Biochemist: The target is L-rhamnose 1-epimerase from Streptomyces, with this sequence: MSTVPEQPSSPATRDASPGADAPRTVRRFASVIRLRPEKEAEYRALHADAWPQVLATLKRARIGNYSIFLRDGLLFSYLEYDGEDYDADQALIAADPTTQRWWELTDPCQQPVESAAAGESWAPAEEVFHLD

The starting binder is a nanobody: DVQLVESGGGLVQAGGSLRLSCAASGFTLSDDDMYWGRQAPGKGREWVSFIVVSDGITAYASSVKGRFTISRDNAKNTLYLQMNNLKPEDTALYYCAKLEIYGVHRRLSSWGQGTQVTVSS

Predicted starting complex, target first:
Amino acid sequence: MSTVPEQPSSPATRDASPGADAPRTVRRFASVIRLRPEKEAEYRALHADAWPQVLATLKRARIGNYSIFLRDGLLFSYLEYDGEDYDADQALIAADPTTQRWWELTDPCQQPVESAAAGESWAPAEEVFHLD
Amino acid sequence: DVQLVESGGGLVQAGGSLRLSCAASGFTLSDDDMYWGRQAPGKGREWVSFIVVSDGITAYASSVKGRFTISRDNAKNTLYLQMNNLKPEDTALYYCAKLEIYGVHRRLSSWGQGTQVTVSS
Repeated sequence: MSTVPEQPSSPATRDASPGADAPRTVRRFASVIRLRPEKEAEYRALHADAWPQVLATLKRARIGNYSIFLRDGLLFSYLEYDGEDYDADQALIAADPTTQRWWELTDPCQQPVESAAAGESWAPAEEVFHLD
Repeated sequence: DVQLVESGGGLVQAGGSLRLSCAASGFTLSDDDMYWGRQAPGKGREWVSFIVVSDGITAYASSVKGRFTISRDNAKNTLYLQMNNLKPEDTALYYCAKLEIYGVHRRLSSWGQGTQVTVSS
């Protein structure tokens, strides 16, 4: 027989607002794609001088700590998103004509990994560990 | 349970027109961002057009801008790609997909078998 009393009352009606200093939510995204070997020099050159308006759009969309790593023909991307309206922020990226033009240059350098679904480009990577 | 079925491809002479259809089931098409892509033999995958629900924005790759138009018919739960002034370089297998963005990368899902477009001169 349970010794924990259960309140029979309605759901709590507390009027407390969330604290103004509640922790900021950071979402982490990791992805993998293969770099076409004949395009490596082009890909490196593009990213050594990434276009300022592409970078500005990413910052407006609350993207930070964005890195792309290259090993054994694989590109690994990691980034963080700390915005409040993910769909609106992603629409900012999608609407930017400079970013659209950028994708026309980077897409031909890349090919999906073998495990990607048909038509998928960058494959999402599952987070299996995190330490703050 | 999400399914997309492309149709409307075929053989057409340069300068001609085709309208591709993408019938959606398992979700309400007007609630999601949608995407047309293509792949020709010996070439990488290429985005063609997409439509973003939150802003109502349509976008087109520079190679097709002014010639192709993405649209949808919410009553039929169907996405369209109107292709005008077709060129031999438009020859490809055309796909529609749900567009999801994973971070800053485009993630596509629910591809069907695609529909072949062949443009002869």

Numbering each chain sequentially, without an antibody scheme, where is the site?

Structural biologist: It spans target strands bearing Phe29, Ser77 and Leu79, helices bearing Tyr86, Gln90, Trp103 and Asp107, and loops bearing Tyr66 and Ala118 to Trp122. Every structure and outcome here is computed, not measured.

Biochemist: Call the best design so far the template. What does Gly103Lys do in its CDR3?

Structural biologist: It is predicted to be deleterious. The glycine backbone hydrogen-bonds to target Tyr86 and Gln90, whereas the mutant cannot be placed reliably. There may be no room for a side chain.

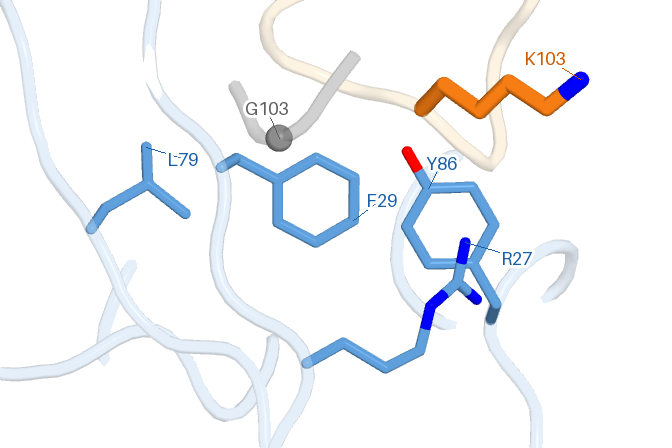
Gly103Lys overlaid on the template's pose near target Phe29 and Tyr86, with the old residue gray, the new orange and the target blue. The close-ups each come from a single predicted structure, whose polar contacts are dashed; a bond that most other predictions lack is treated as absent in the text.

Biochemist: And Val104Ser?

Structural biologist: This mutant is a better predicted binder and becomes the template. Valine lies against target Leu58, Ile63, Tyr66 and Leu79. Serine keeps Leu58 and Tyr66, adding hydrogen bonds to Tyr66 and the backbone of target Trp103, so a small polar group seems to suit this pocket. Nearby, binder Tyr102 gains hydrogen bonds, though Gly103 loses its bond to target Tyr86 and Arg107 its salt bridge to target Glu120.

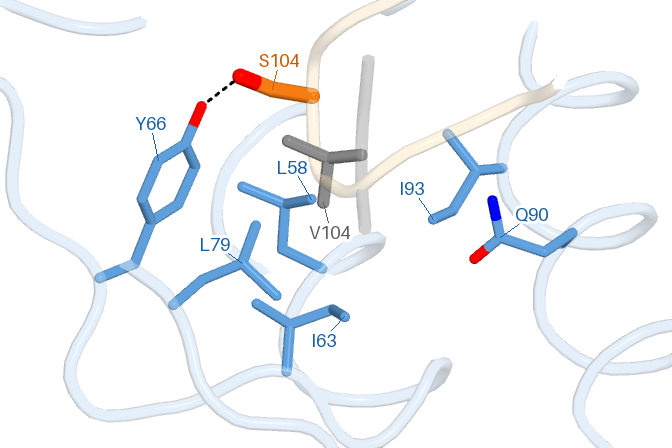
Val104Ser among target Leu58, Ile63, Tyr66 and Leu79.

Biochemist: What about Tyr102Asp?

Structural biologist: A predicted loss. Tyrosine rests on target Phe29, Ala30 and Ser31, hydrogen-bonding to the backbone of the first two. With aspartate the binding mode is uncertain, perhaps because a short, charged group cannot cover that strand.

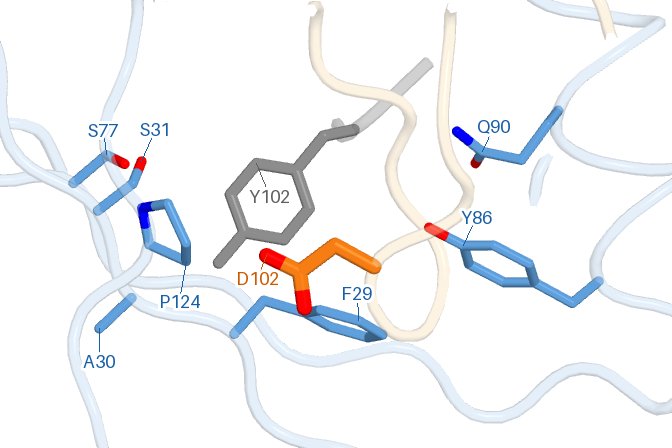
Tyr102Asp overlaid on the template's pose beside target Phe29, Ala30 and Ser31.

Biochemist: How does Asp55Tyr/Ala59Asn/Gly103Tyr fare?

Structural biologist: It is far less likely to bind, by the model. In the template, Asp55 grazes target Ala91, Ala59 meets target Gln100, and Gly103 lies just within reach of target Ile63, Leu79 and Ile93. The mutant yields no dependable complex. Crowding at binder position 103 is plausible, but the mutations cannot be separated.

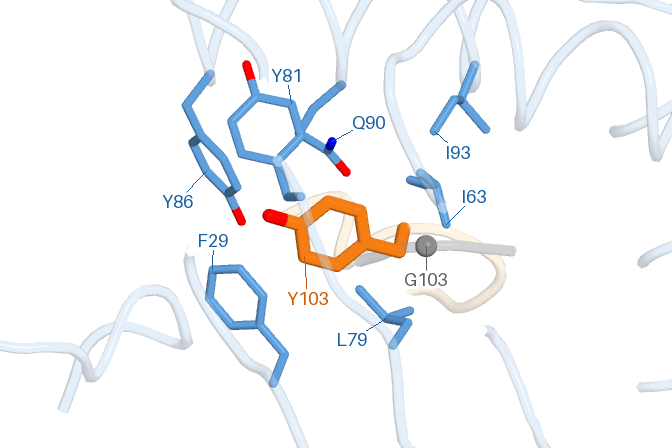
Gly103Tyr with target Ile63, Leu79, Tyr86 and Ile93.

Biochemist: And Phe50Thr/Ser104Trp/Arg106Tyr?

Structural biologist: That is a poorer predicted binder. Thr50 trades phenylalanine's packing on target Ala94 and Trp103 for a hydrogen bond to Gln100. Trp104 reaches target Val54 and Ile93 but drops the hydrogen bond to Tyr66. Tyr106 replaces the salt bridge to target Asp107 with a hydrogen bond. Binder Ser62 also loses its bonds to target Glu104, and any of these losses could contribute.

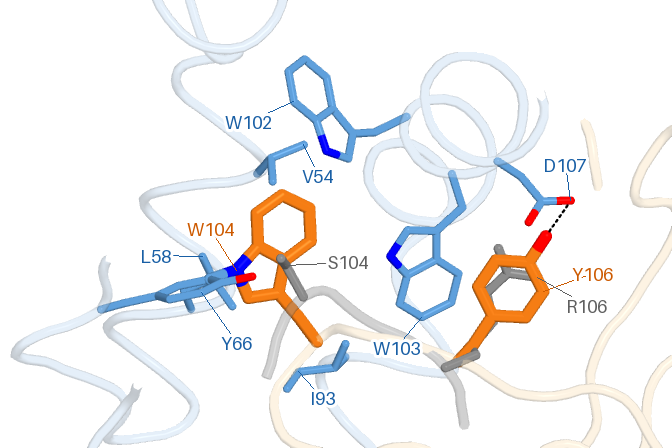
Ser104Trp and Arg106Tyr with target Val54, Tyr66, Trp103 and Asp107.

Biochemist: What happens with His105Met?

Structural biologist: A large predicted loss. Histidine hydrogen-bonds to target Tyr66 and leans on Trp122, while the mutant has no trustworthy placement. Methionine lacks the ring and its polar nitrogens, which may both matter here.

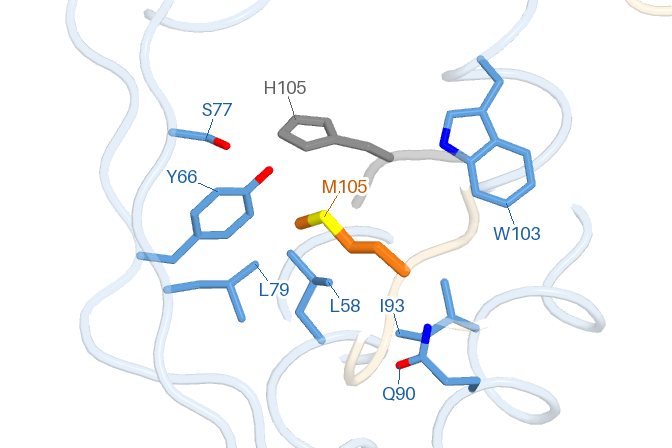
His105Met overlaid on the template's pose near target Tyr66, Ser77 and Leu79.

Biochemist: And Gly103Ile?

Structural biologist: It is predicted to be strongly deleterious. Glycine only skims target Leu58, Ile63 and Leu79, which might suggest a hydrophobic space to fill, yet isoleucine leaves the complex poorly defined. Together with lysine and tyrosine, this suggests that the loop needs glycine's small size or backbone freedom.

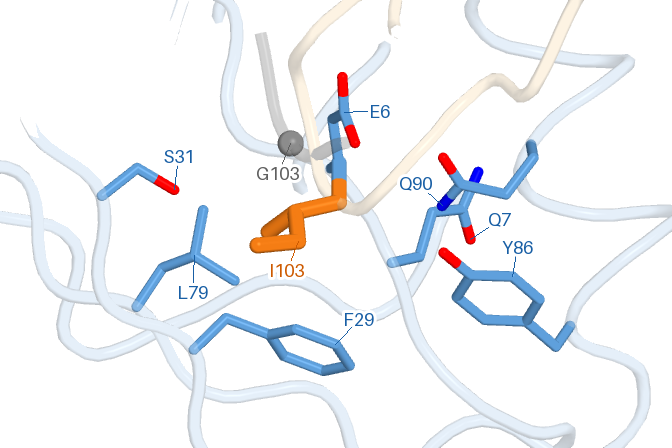
Gly103Ile with target Phe29, Leu79, Tyr86 and Gln90.

Biochemist: What does Arg106Lys do?

Structural biologist: It gives a predicted gain and joins Val104Ser in the template. Both side chains lie on target Trp103 and form a salt bridge with Asp107, while their backbone bonds to target Ser121. Binder Tyr102 loses its packing against target Ala30. These contacts do not explain the gain.

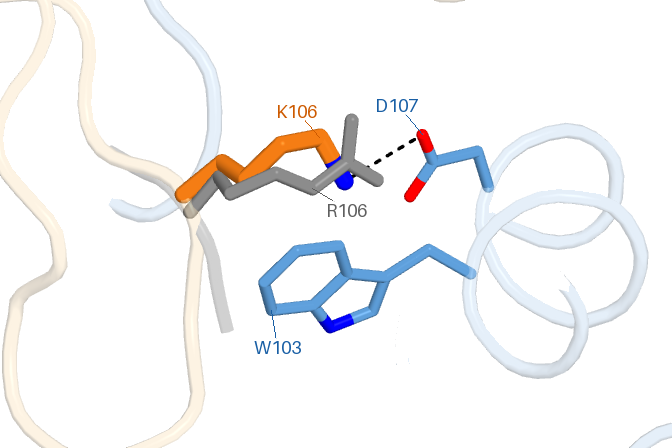
Arg106Lys beside target Trp103 and Asp107.

Biochemist: How about Val52Ile/Ile101Leu/Leu108Met?

Structural biologist: By the model, it is less likely to bind. Binder residue 52 shifts from target Ala91 to Ala94. Leu101 keeps the backbone bond to target Tyr86 but loses the one to Gln90, along with the Ile93 contact. Met108 only brushes target Gly119, where leucine sits snugly. Even conservative hydrophobic swaps may loosen the fit.

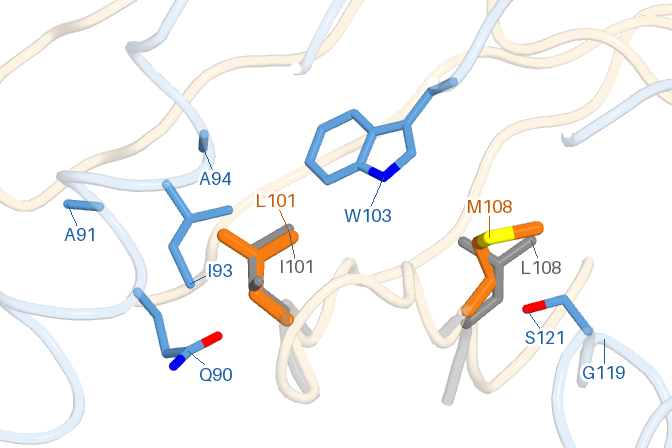
Ile101Leu and Leu108Met with target Gln90, Ile93, Ala94 and Gly119.

Biochemist: And Ser104His?

Structural biologist: A poorer predicted binder. Histidine retains serine's contacts, adds a hydrogen bond to target His47 and touches target Val54 and Trp102. More contacts need not help: burying the larger polar ring may cost more than they return.

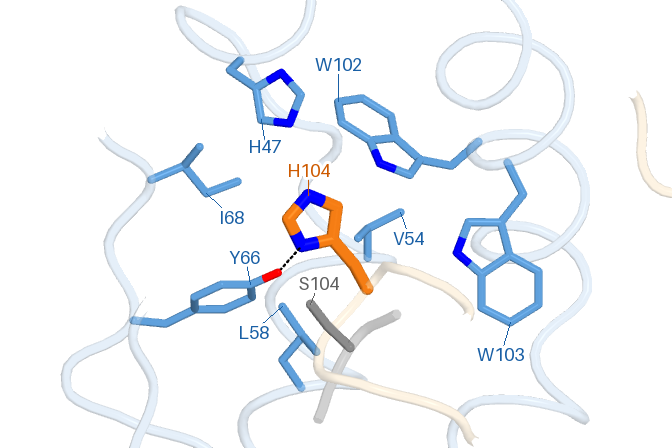
Ser104His among target His47, Val54, Tyr66 and Trp102.

Biochemist: What does His105Met do with Lys106 in the template?

Structural biologist: Again the predicted loss is large. Here histidine hydrogen-bonds to target Ser77 and rests on Trp122. Methionine touches both but makes no such bond, suggesting that packing alone is insufficient at this position.

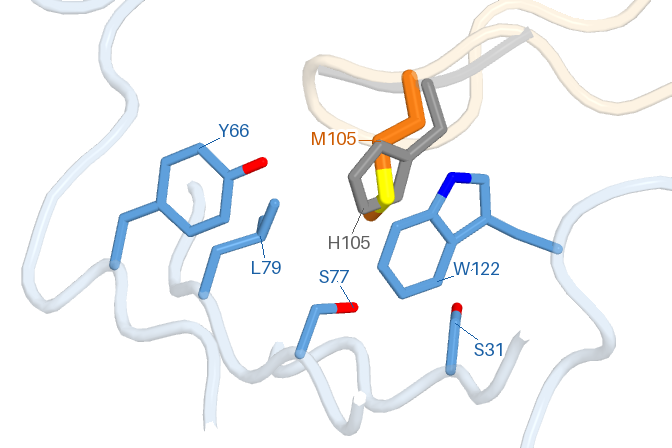
His105Met beside target Tyr66, Ser77 and Trp122.

Biochemist: And Phe50Trp/Ile101Tyr/Lys106Met?

Structural biologist: It is a far poorer predicted binder. In the template, Phe50 contacts target Ala94 and Trp103, Ile101 lies along the target's Gln90 helix, and Lys106 pairs with target Asp107. No reliable arrangement emerges for the mutant. Methionine cannot form the salt bridge and tryptophan may be too bulky, but neither effect is isolated.

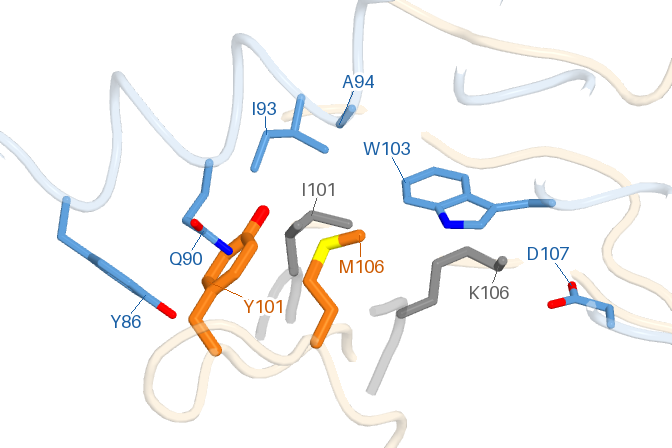
Lys106Met and Ile101Tyr overlaid on the template's pose near target Gln90, Trp103 and Asp107.

Biochemist: What about Val52Leu/Ile101Tyr/Lys106Arg?

Structural biologist: The combination is predicted to be beneficial, and all three enter the template. Leu52 meets target Ala94 and Ala95 instead of Ala91. Tyr101 keeps the backbone bond to target Tyr86 and the packing on Gln90 and Ala94, but gives up Ile93 and the bond to Gln90. Arg106 preserves the salt bridge to target Asp107, without the bond to Ser121. Elsewhere, binder Arg107 regains its salt bridge to target Glu120, while Ser104 loses contact with target Tyr66. Better coverage of the alanine patch may help, but no single mutation can take the credit.

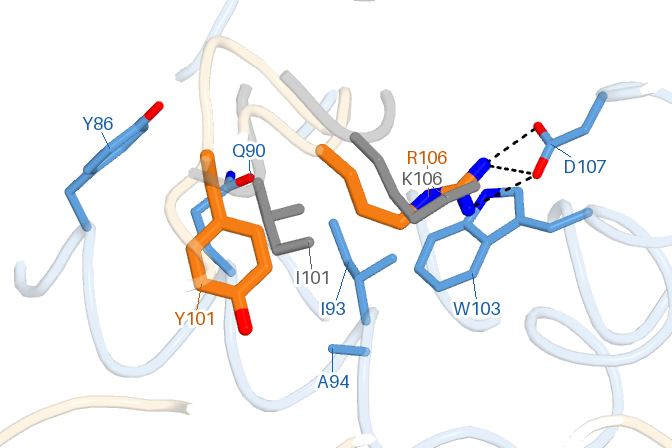
Ile101Tyr and Lys106Arg with target Tyr86, Gln90, Trp103 and Asp107.

Biochemist: And Ser54Ile, in CDR2?

Structural biologist: It is more likely to bind, by the model, and becomes the template. Serine and isoleucine both make only glancing contact with target Ala91, so the contacts offer no clear reason.

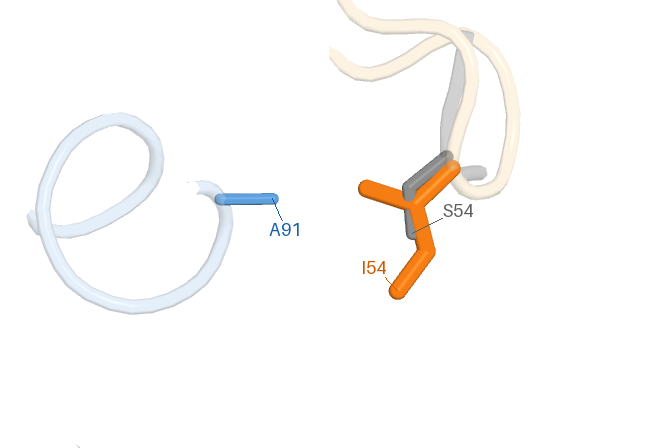
Ser54Ile near target Ala91.

Biochemist: How does Ile54Lys/Tyr101Phe/Ser104Val compare?

Structural biologist: It is predicted to be neutral, so the template stays. Lys54 settles against target Ala91, and Phe101 matches tyrosine's contacts without the hydroxyl. Ser104, which in this template again hydrogen-bonds to target Tyr66, gives way to valine nestled among target Leu58, Ile63, Tyr66 and Leu79. Binder Phe50 loses target Gln100, and Leu52 loses target Ala95. Gains and losses may cancel.

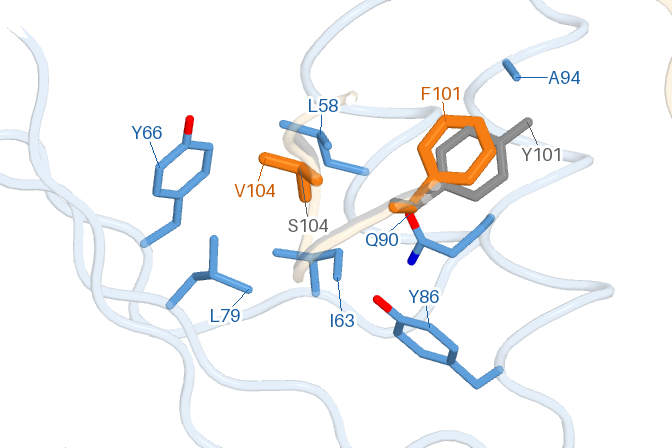
Ser104Val and Tyr101Phe with target Leu58, Tyr66, Tyr86 and Gln90.

Biochemist: And Tyr102Asp on this template?

Structural biologist: It is predicted to be strongly deleterious. Tyrosine lies against target Phe29 and Pro124, while aspartate offers only a hydrogen bond to Ser31. As before, this nonpolar patch appears to prefer a ring to a charge.

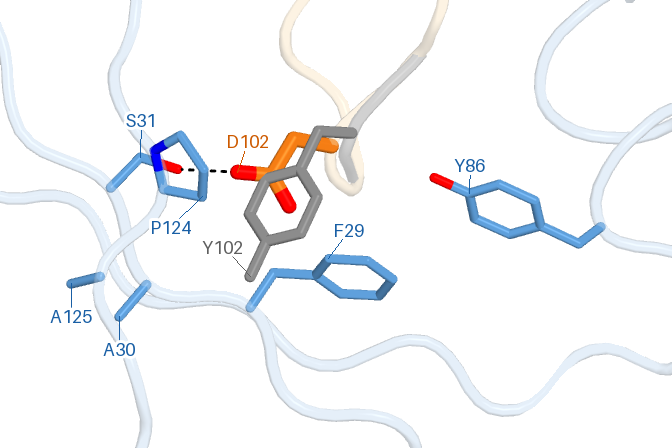
Tyr102Asp with target Phe29, Ser31 and Pro124.

Biochemist: Which design ranks best overall?

Structural biologist: The one carrying Val52Leu/Ser54Ile/Ile101Tyr/Val104Ser, with position 106 back at arginine. It is a far better predicted binder than the start, and its interface is modelled with confidence.

Its sequence is: DVQLVESGGGLVQAGGSLRLSCAASGFTLSDDDMYWGRQAPGKGREWVSFILVIDGITAYASSVKGRFTISRDNAKNTLYLQMNNLKPEDTALYYCAKLEYYGSHRRLSSWGQGTQVTVSS

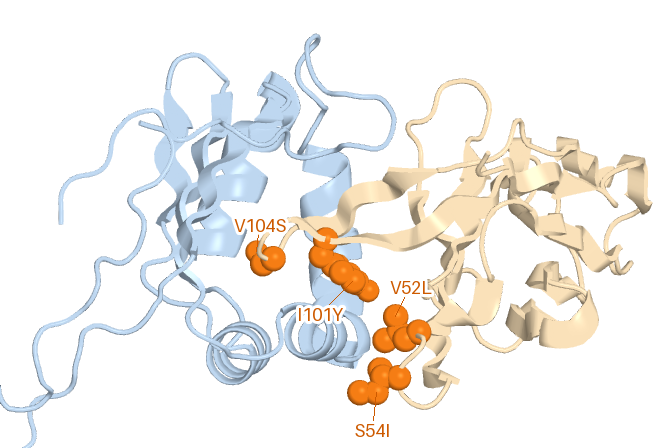
The final complex, with the target pale blue, the binder pale orange and the side chains that differ from the start as orange spheres.

Biochemist: So what does this target want from a binder?

Structural biologist: The predictions favor an interface centered on CDR3. They prefer Tyr102 against target Phe29 and Pro124, Gly103 with its backbone bonded to target Tyr86 and Gln90, and His105 bonding to target Ser77 beside Trp122. At binder position 104, serine near target Tyr66 does best in single comparisons, although valine is tolerated in one combination. Position 106 favors lysine or arginine, lying across target Trp103 to reach Asp107. Position 101 accommodates isoleucine or an aromatic ring along target Gln90 and Ala94.

Around that core, hydrophobic Phe50, Leu52 and Ile57 in CDR2 cover target Ala94 and Ala95, and isoleucine is favored over serine at 54. Binder Ser62 bonds to target Glu104, Arg107 pairs with target Glu120, and Leu108 and Trp111 rest on the target's Gly119 loop, though none of these four is varied alone.

On the binder, the predictions argue against aspartate at 102, bulky side chains at 103, large rings at 104 and methionine at 105. They also disfavor removing the charge at 106, although that evidence comes only from combined mutations.